Shaping a minibinder against a putative pre-16S rRNA nuclease

The surface this binder covers, on a bacterial putative pre-16S rRNA nuclease, combines hydrophobic helical side chains with a short strand and partly charged loops. All structures and binding effects here are computed, not measured, and may be mistaken.

Target: MRVLGLDVGEKRIGIAISDELGITSRGLMVLERKGFNEDVKKVVEIAEQNSVDKIVIGLPVNMNGTYGKGVENVKKFGEKLRSIYKAQVIYWDERLTTVAAHKVLIDADISRKKRKGVIDKLAAVLILQSFLDYLHNIDSNGKLL

Starting binder: SLEIYKRAFPILVMLLKRRVRIYQNLIKNAKSKKDKKRYKRMMREIIGYYIESLVEVVKEALQ

Modelled complex:
């Protein structure tokens, strides 16, 4: 099972990918945004090239649980992906990360305009890793595998 | 800014340490030599990825 993780921003999309067993997330690339339809097509191309079974997209839910404009934009992007690519599309609440990882995601969101290189991919890596850890913990509490 | 890199470094270290522990357990509990070999390769690959990421974070922080 190979899983793609997305951090969909206004200027850039951070992309992470799992190993073939869906255990560990790593950074794959950062896409500079060109336009809604072109961006979706590029993500689909990447998913096809990597035989991706699931696409996980971080939801920037407000800390109080309400949905802001960012959530609506992410959902529009994810629903377009779902209409074109047959992989399961999963929206992952960024508040479901560990406390430490969650604080990094909040700080990264605040600094989103200034992120470069590894930092641009890090949010996607954390989103995907949080999902993968959750997925495996369902089968075996307190033990990955 | 320098602040975001300082926060990213310990998170990458934490991720690396947790991943190594997970793969060490997979290797110890592997049911076949094929699976054991696969887990060892996967562990080497992820160690390489996180080490390169840590190096890049330091480089970007020093710019």
């Amino acid at each position: 099972m190979r899983v793609l993780g997305l951090d969909v921003g206004e200027k850039r999309i951070g992309i992470a990918i799992s190993d073939e067993l869906g255990i560990t997330s790593r950074g794959l690339m950062v896409l500079e945004r060109k336009g809604f339809n072109e961006d979706v097509k590029k993500v689909v191309e990447i998913a096809e090239q990597n035989s991706v079974d699931k696409i996980v997209i971080g939801l920037p839910v407000n800390m109080n649980g309400t949905y802001g404009k960012g959530v609506e934009n992410v959902k529009k992007f994810g629903e377009k992906l779902r209409s074109i690519y047959k992989a399961q599309v999963i929206y992952w609440d960024e508040r479901l990360t560990t406390v430490a990882a969650h604080k990094v995601l909040i700080d990264a969101d605040i600094s989103r305009k200034k992120r470069k290189g590894v930092i641009d991919k890090l949010a996607a890596v954390l989103i995907l890793q949080s999902f993968l850890d959750y997925l495996h913990n369902i089968d075996s509490n307190g033990k990955l595998l | 800014s320098l602040e975001i890199y300082k926060r990213a470094f310990p998170i990458l270290v934490m991720l690396l340490k947790r991943r190594v522990r997970i793969y060490q357990n997979l290797i110890k509990n592997a049911k076949s030599k094929k699976d054991k070999k696969r887990y060892k390769r996967m562990m080497r690959e992820i160690i390489g990825y996180y080490i390169e990421s840590l190096v890049e974070v330091v480089k970007e922080a020093l710019q």

The binder's first helix lies against target Ile119, Leu126, Gln129 and Asp133. Its second runs past target residues Asp19 to Gly27 and reaches Val118. Each round modifies the running best, initially this starting binder.

What does R7Y/E60K do? Result: the variant is expected to be a weaker binder. Binder Tyr7 finds target His102 and Leu105, where arginine had no steady partner, while position 60 still only grazes the target. Binder Tyr23 stops packing on target Thr24, so new contacts come with a loss.

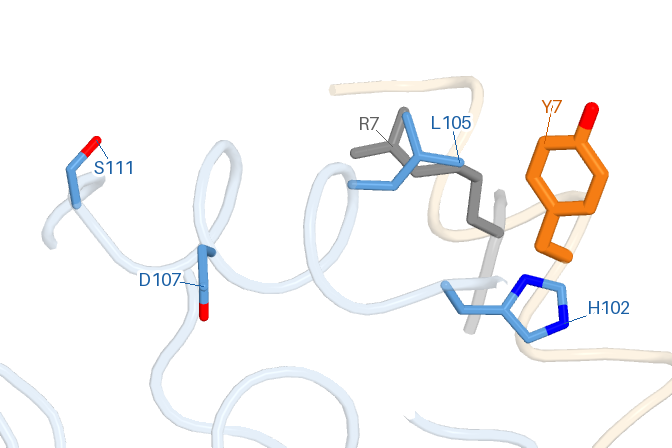
R7Y near target His102 and Leu105, with the old side chain gray, the new one orange and target residues blue. Only one of the repeated predictions is pictured each time, with dashes for its possible hydrogen bonds; the discussion ignores those that don't recur across predictions.

How does Y39K/Y49F fare? Result: a much weaker binder is expected. Binder Phe49 keeps tyrosine's packing on target Arg26 and Gly27 and adds Val125, but loses the hydrogen bond to the Gly27 backbone. Binder position 39 only brushes target Leu21 either way. Either replacement could be responsible.

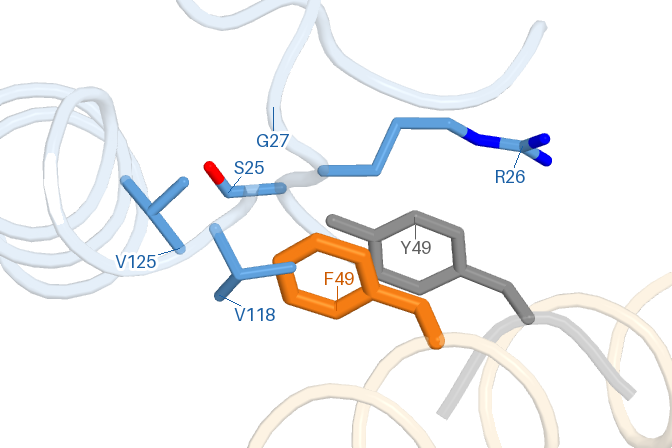
Y49F beside target Arg26, Gly27 and Val125.

What about L12K/R19K? Result: we expect a weaker binder. Binder Lys19 gives up arginine's salt bridge to target Asp133 and moves its backbone hydrogen bond from target Ile23 to Ser25. Binder Lys12 brings a charge near hydrophobic target Val118 and Leu122, possibly another cost.

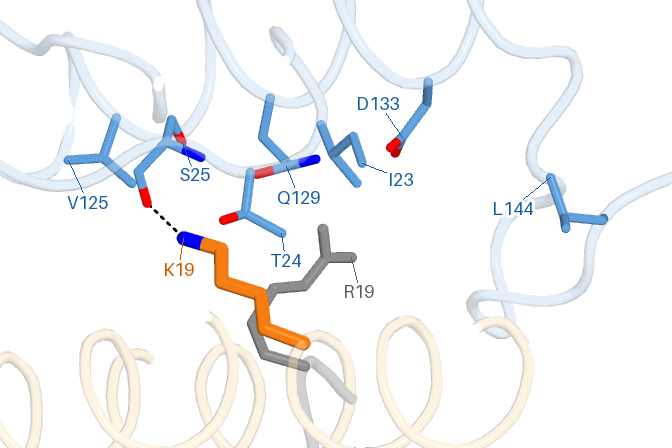
R19K among target Ile23, Ser25, Gln129 and Asp133.

Where does R41N/E56Y lead? Result: the design is expected to be a much weaker binder. Short, neutral Asn41 on the binder loses the salt bridge to target Glu20, although binder Arg38 takes one up. Binder Tyr56 packs on target Val118 as glutamate did, gaining no partner.

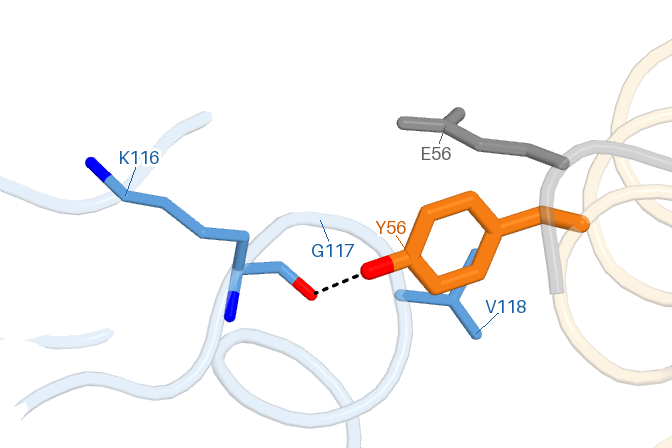
E56Y beside target Lys116, Gly117 and Val118.

What follows from Y5F/A8Q? Result: this is expected to be a weaker binder. Binder position 5 loses its packing on target Ile119, which binder Gln8 now reaches better than alanine did. A polar amide may be a poor match for that hydrophobic surface.

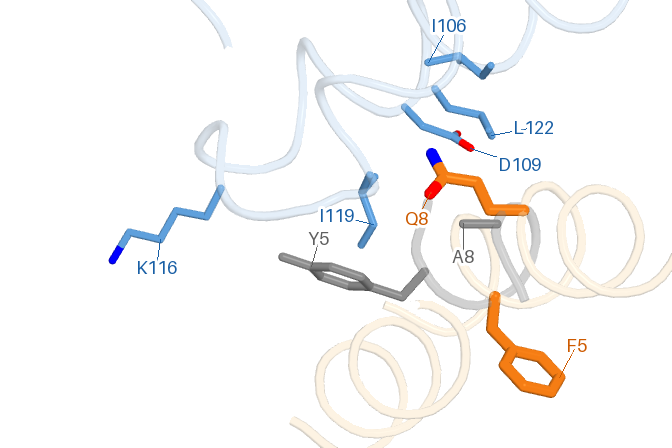
A8Q and Y5F near target Ile119 and Leu122.

How does I4K/I22L/Y49S turn out? Result: a much weaker binder is expected, and its placement is too uncertain to read contacts from. The replacements remove binder Ile4, which rested on target Ile119, and Tyr49, which covered target Arg26 and Gly27. Binder Ile22 had only skimmed target Ile23.

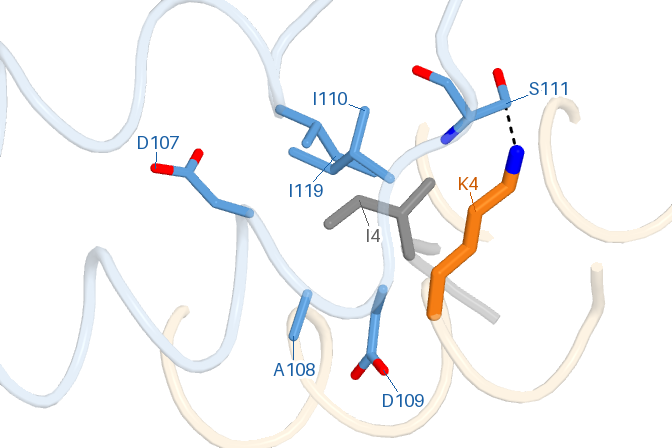
I4K with target Asp109 and Ile119.

What happens with A8M/R19Y? Result: the variant is expected to be a stronger binder and becomes the running best. Binder Met8 packs on target Val118, Ile119 and Leu122, plausibly filling hydrophobic space that alanine left open. Binder Tyr19 gives up the Asp133 salt bridge but still packs on target Thr24 and Gln129, and hydrogen-bonds to Gln129 and the Ser25 backbone. The two replacements' contributions cannot be separated.

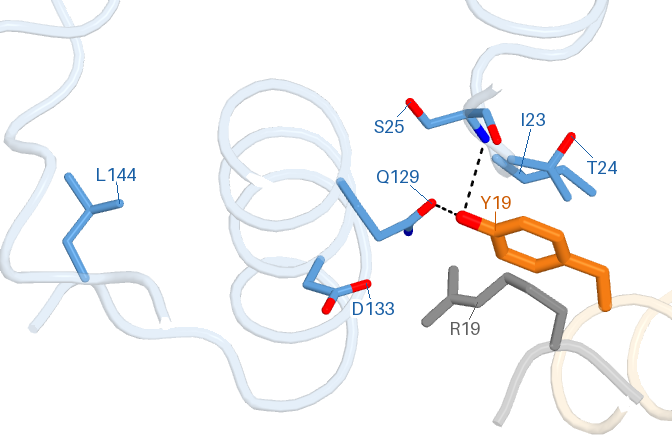
R19Y among target Thr24, Ser25, Gln129 and Asp133.

With those carried forward, what does L12F/E56R do? Result: a weaker binder is expected. Binder Phe12 packs on target Val118 and Leu122, which leucine hardly reached, and binder Arg56 keeps the Val118 contact. The contacts do not explain the decline, though positive charge may be unwelcome near target Lys121.

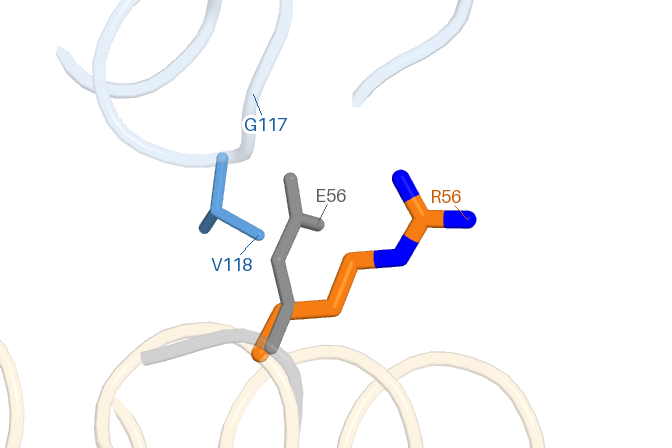
E56R beside target Gly117 and Val118.

What about Y5F/Y50S/E60D? Result: it is expected to be a comparable binder, and the running best stays. Binder Phe5 leaves target Ile119, and Ser50 loses tyrosine's hold on target Ser25 and Arg26. At binder position 60, salt bridges to target Lys113 and Arg115 give way to one with Lys116. The binder shifts position, and new packing may offset the losses.

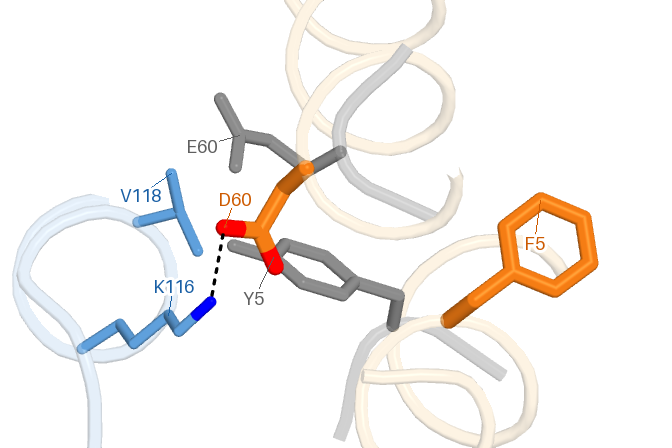
E60D and Y5F near target Lys116 and Val118, with the old binder overlaid on the new pose.

How does M8L/R18Y/E60Q fare? Result: we expect a much weaker binder. Binder Leu8 retains only target Ile119 of methionine's partners. Binder Tyr18 trades the salt bridge to target Asp133 for a hydrogen bond and packing, and neutral Gln60 loses its salt bridges. Reduced hydrophobic coverage and lost charge pairing may both contribute.

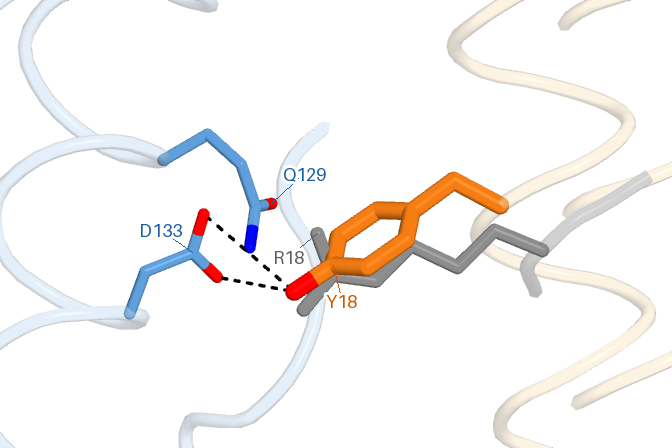
R18Y beside target Gln129 and Asp133.

What comes of L26A/Y39F/S53A? Result: the design is expected to be a weaker binder. Binder Phe39 and Ala53 keep their predecessors' packing on target Leu21 and Val118, respectively, and Ala26 loses just a glancing touch with target Ile23. Such small differences leave the outcome unexplained.

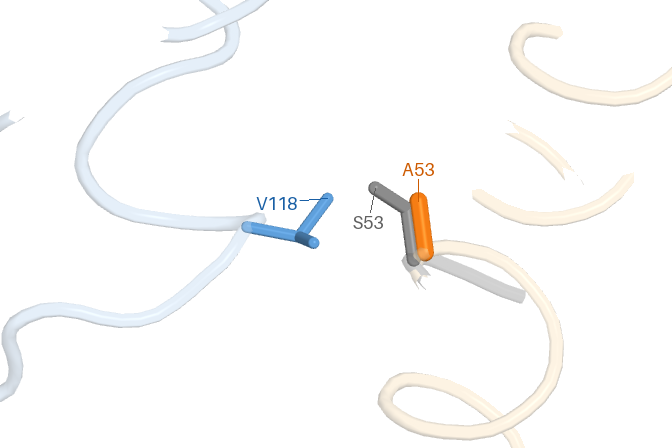
S53A beside target Val118.

Where does R7S/I11Y/E60D take us? Result: a weaker binder is expected. Binder Ser7 leaves target Leu105 for Lys103 and Asp107. Bulky binder Tyr11 exchanges target His102 and Leu122 for Ala100, Ala101, Val104 and Leu126. Binder Asp60 makes no salt bridge, a loss the rearranged packing may not repay.

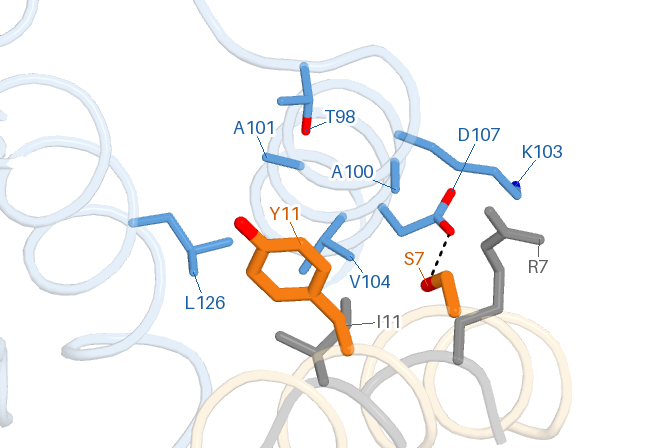
I11Y and R7S near target Ala100, Lys103, Val104, Asp107 and Leu126.

What does Y19R/E45D do? Result: this is expected to be a much weaker binder. Binder Arg19 recovers its salt bridge to target Asp133 but loses tyrosine's hydrogen bonds to Ser25 and Gln129. Binder position 45 has no steady target contact either way, which points toward position 19 preferring the ring, though E45D could act indirectly.

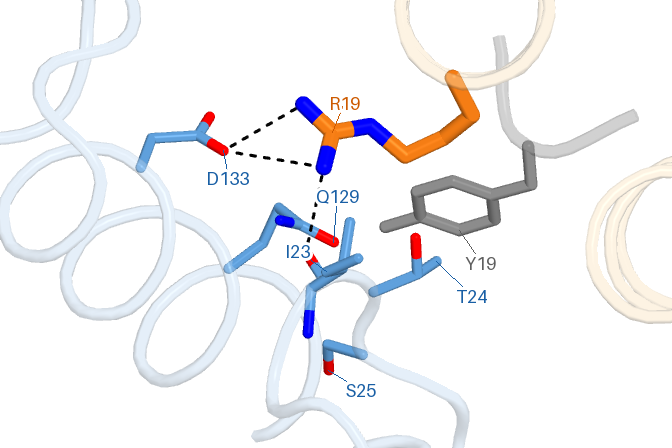
Y19R among target Thr24, Ser25, Gln129 and Asp133.

How about I4F/Y50E? Result: a much weaker binder is expected. Binder Phe4 reaches target Ile119 but abandons Leu105 and Ile106. Binder Glu50 loses the hydrogen bond to the target's Ser25 backbone and the packing on Arg26. Serine lost those too in a comparable design, so glutamate's charge or the Phe4 ring may matter more.

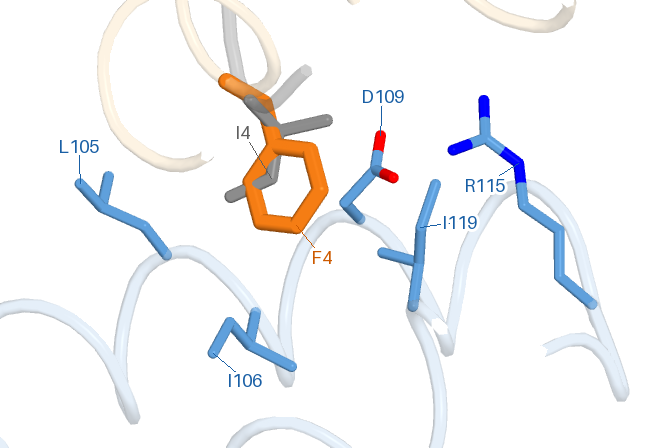
I4F near target Leu105, Ile106, Asp109 and Ile119.

What happens with R7F/Y19W? Result: we expect a much weaker binder. Binder Phe7 moves from target Leu105 to His102 and Ile106. Binder Trp19 still packs on target Thr24 and Gln129 but makes neither of tyrosine's hydrogen bonds, and binder Tyr23 loses its own to Thr24. The double ring may be too large here.

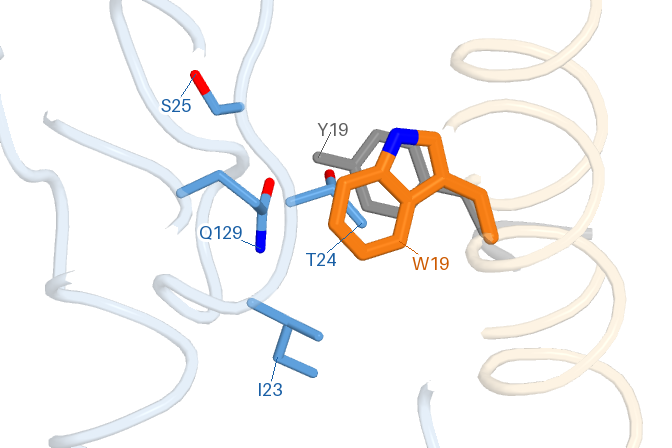
Y19W beside target Thr24, Ser25 and Gln129.

What follows from I11L/Y23V/R38K? Result: the variant is expected to be about as strong a binder, so the running best stays. Binder Val23 loses tyrosine's hydrogen bonds to target Asp19 and Thr24, while binder Lys38 gains a salt bridge to target Glu20. Binder Leu11 moves onto target Ala100, Val104 and Leu126. Gains and losses may cancel.

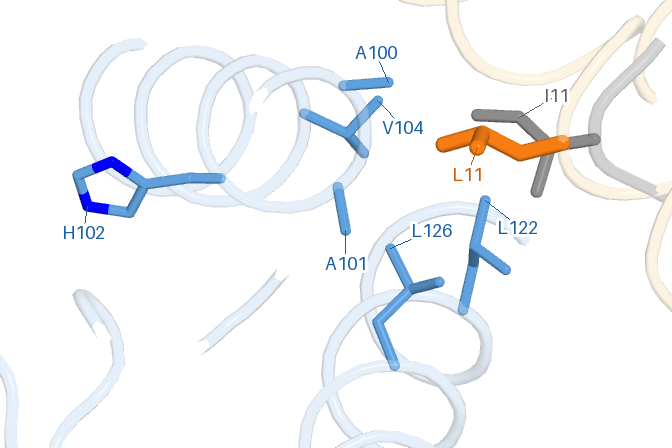
I11L among target Ala100, His102, Val104, Leu122 and Leu126.

How does Y19F/S53D/L54M fare? Result: it is expected to be a stronger binder and becomes the running best. Binder Asp53 exchanges serine's packing on target Val118 for a salt bridge to Lys121, a plausible gain. Binder Phe19 keeps the packing on target Thr24 and Gln129 without tyrosine's hydrogen bonds, suggesting that ring fit matters more than the hydroxyl. Binder position 54 still has no steady target contact. Binder Tyr49 loses its bond to target Gly27, so that bond seems dispensable.

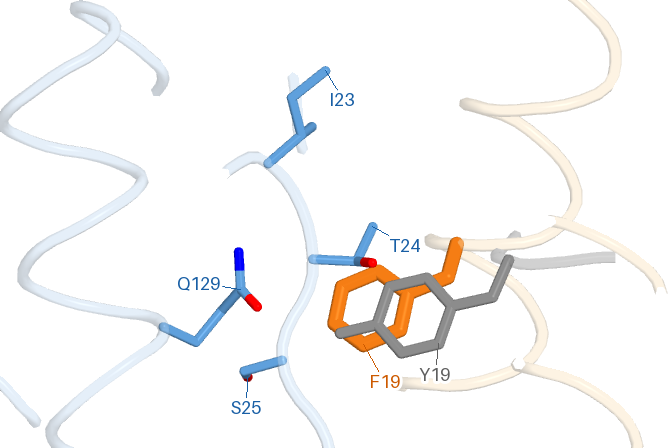
Y19F beside target Thr24, Ser25 and Gln129.

The overall best carries A8M/R19F/S53D/L54M. It is expected to be a much stronger binder than the start, and its interface is modelled with confidence.

Final binder: SLEIYKRMFPILVMLLKRFVRIYQNLIKNAKSKKDKKRYKRMMREIIGYYIEDMVEVVKEALQ

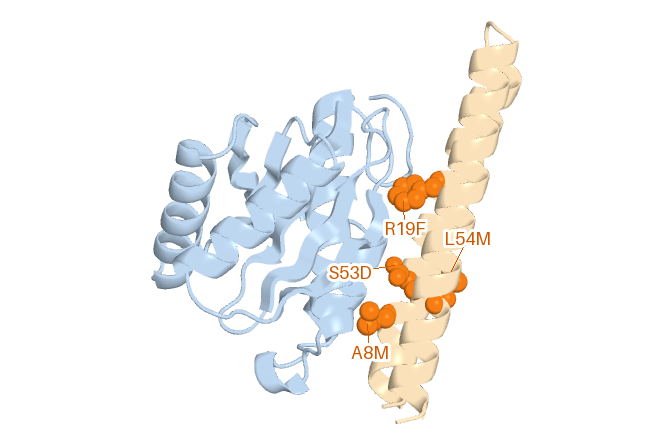
The final complex, with the target pale blue, the binder pale orange and side chains that differ from the start as orange spheres.

What, then, does this target want? The predictions favor a long, flexible hydrophobic side chain at binder position 8, spanning target Val118, Ile119 and Leu122, with binder Ile11 alongside. At binder position 19 they favor a single aromatic ring against target Thr24 and Gln129. Binder Tyr49 and Tyr50 cover the target strand and Tyr23, Tyr39 and Met42 the preceding loop, although designs lacking Tyr23 or Tyr50 can hold level.

Around this packing, the predictions favor complementary charges: binder Arg18 facing target Asp133, binder Arg38 and Arg41 facing target Glu20, and binder Asp53 and Glu56 facing target Lys121. They discourage glutamine or leucine at binder position 8, positive charge or tryptophan at 19, rings at 7, and replacing Tyr49 or Glu56. Every replacement is tested in company, so these preferences remain inferences.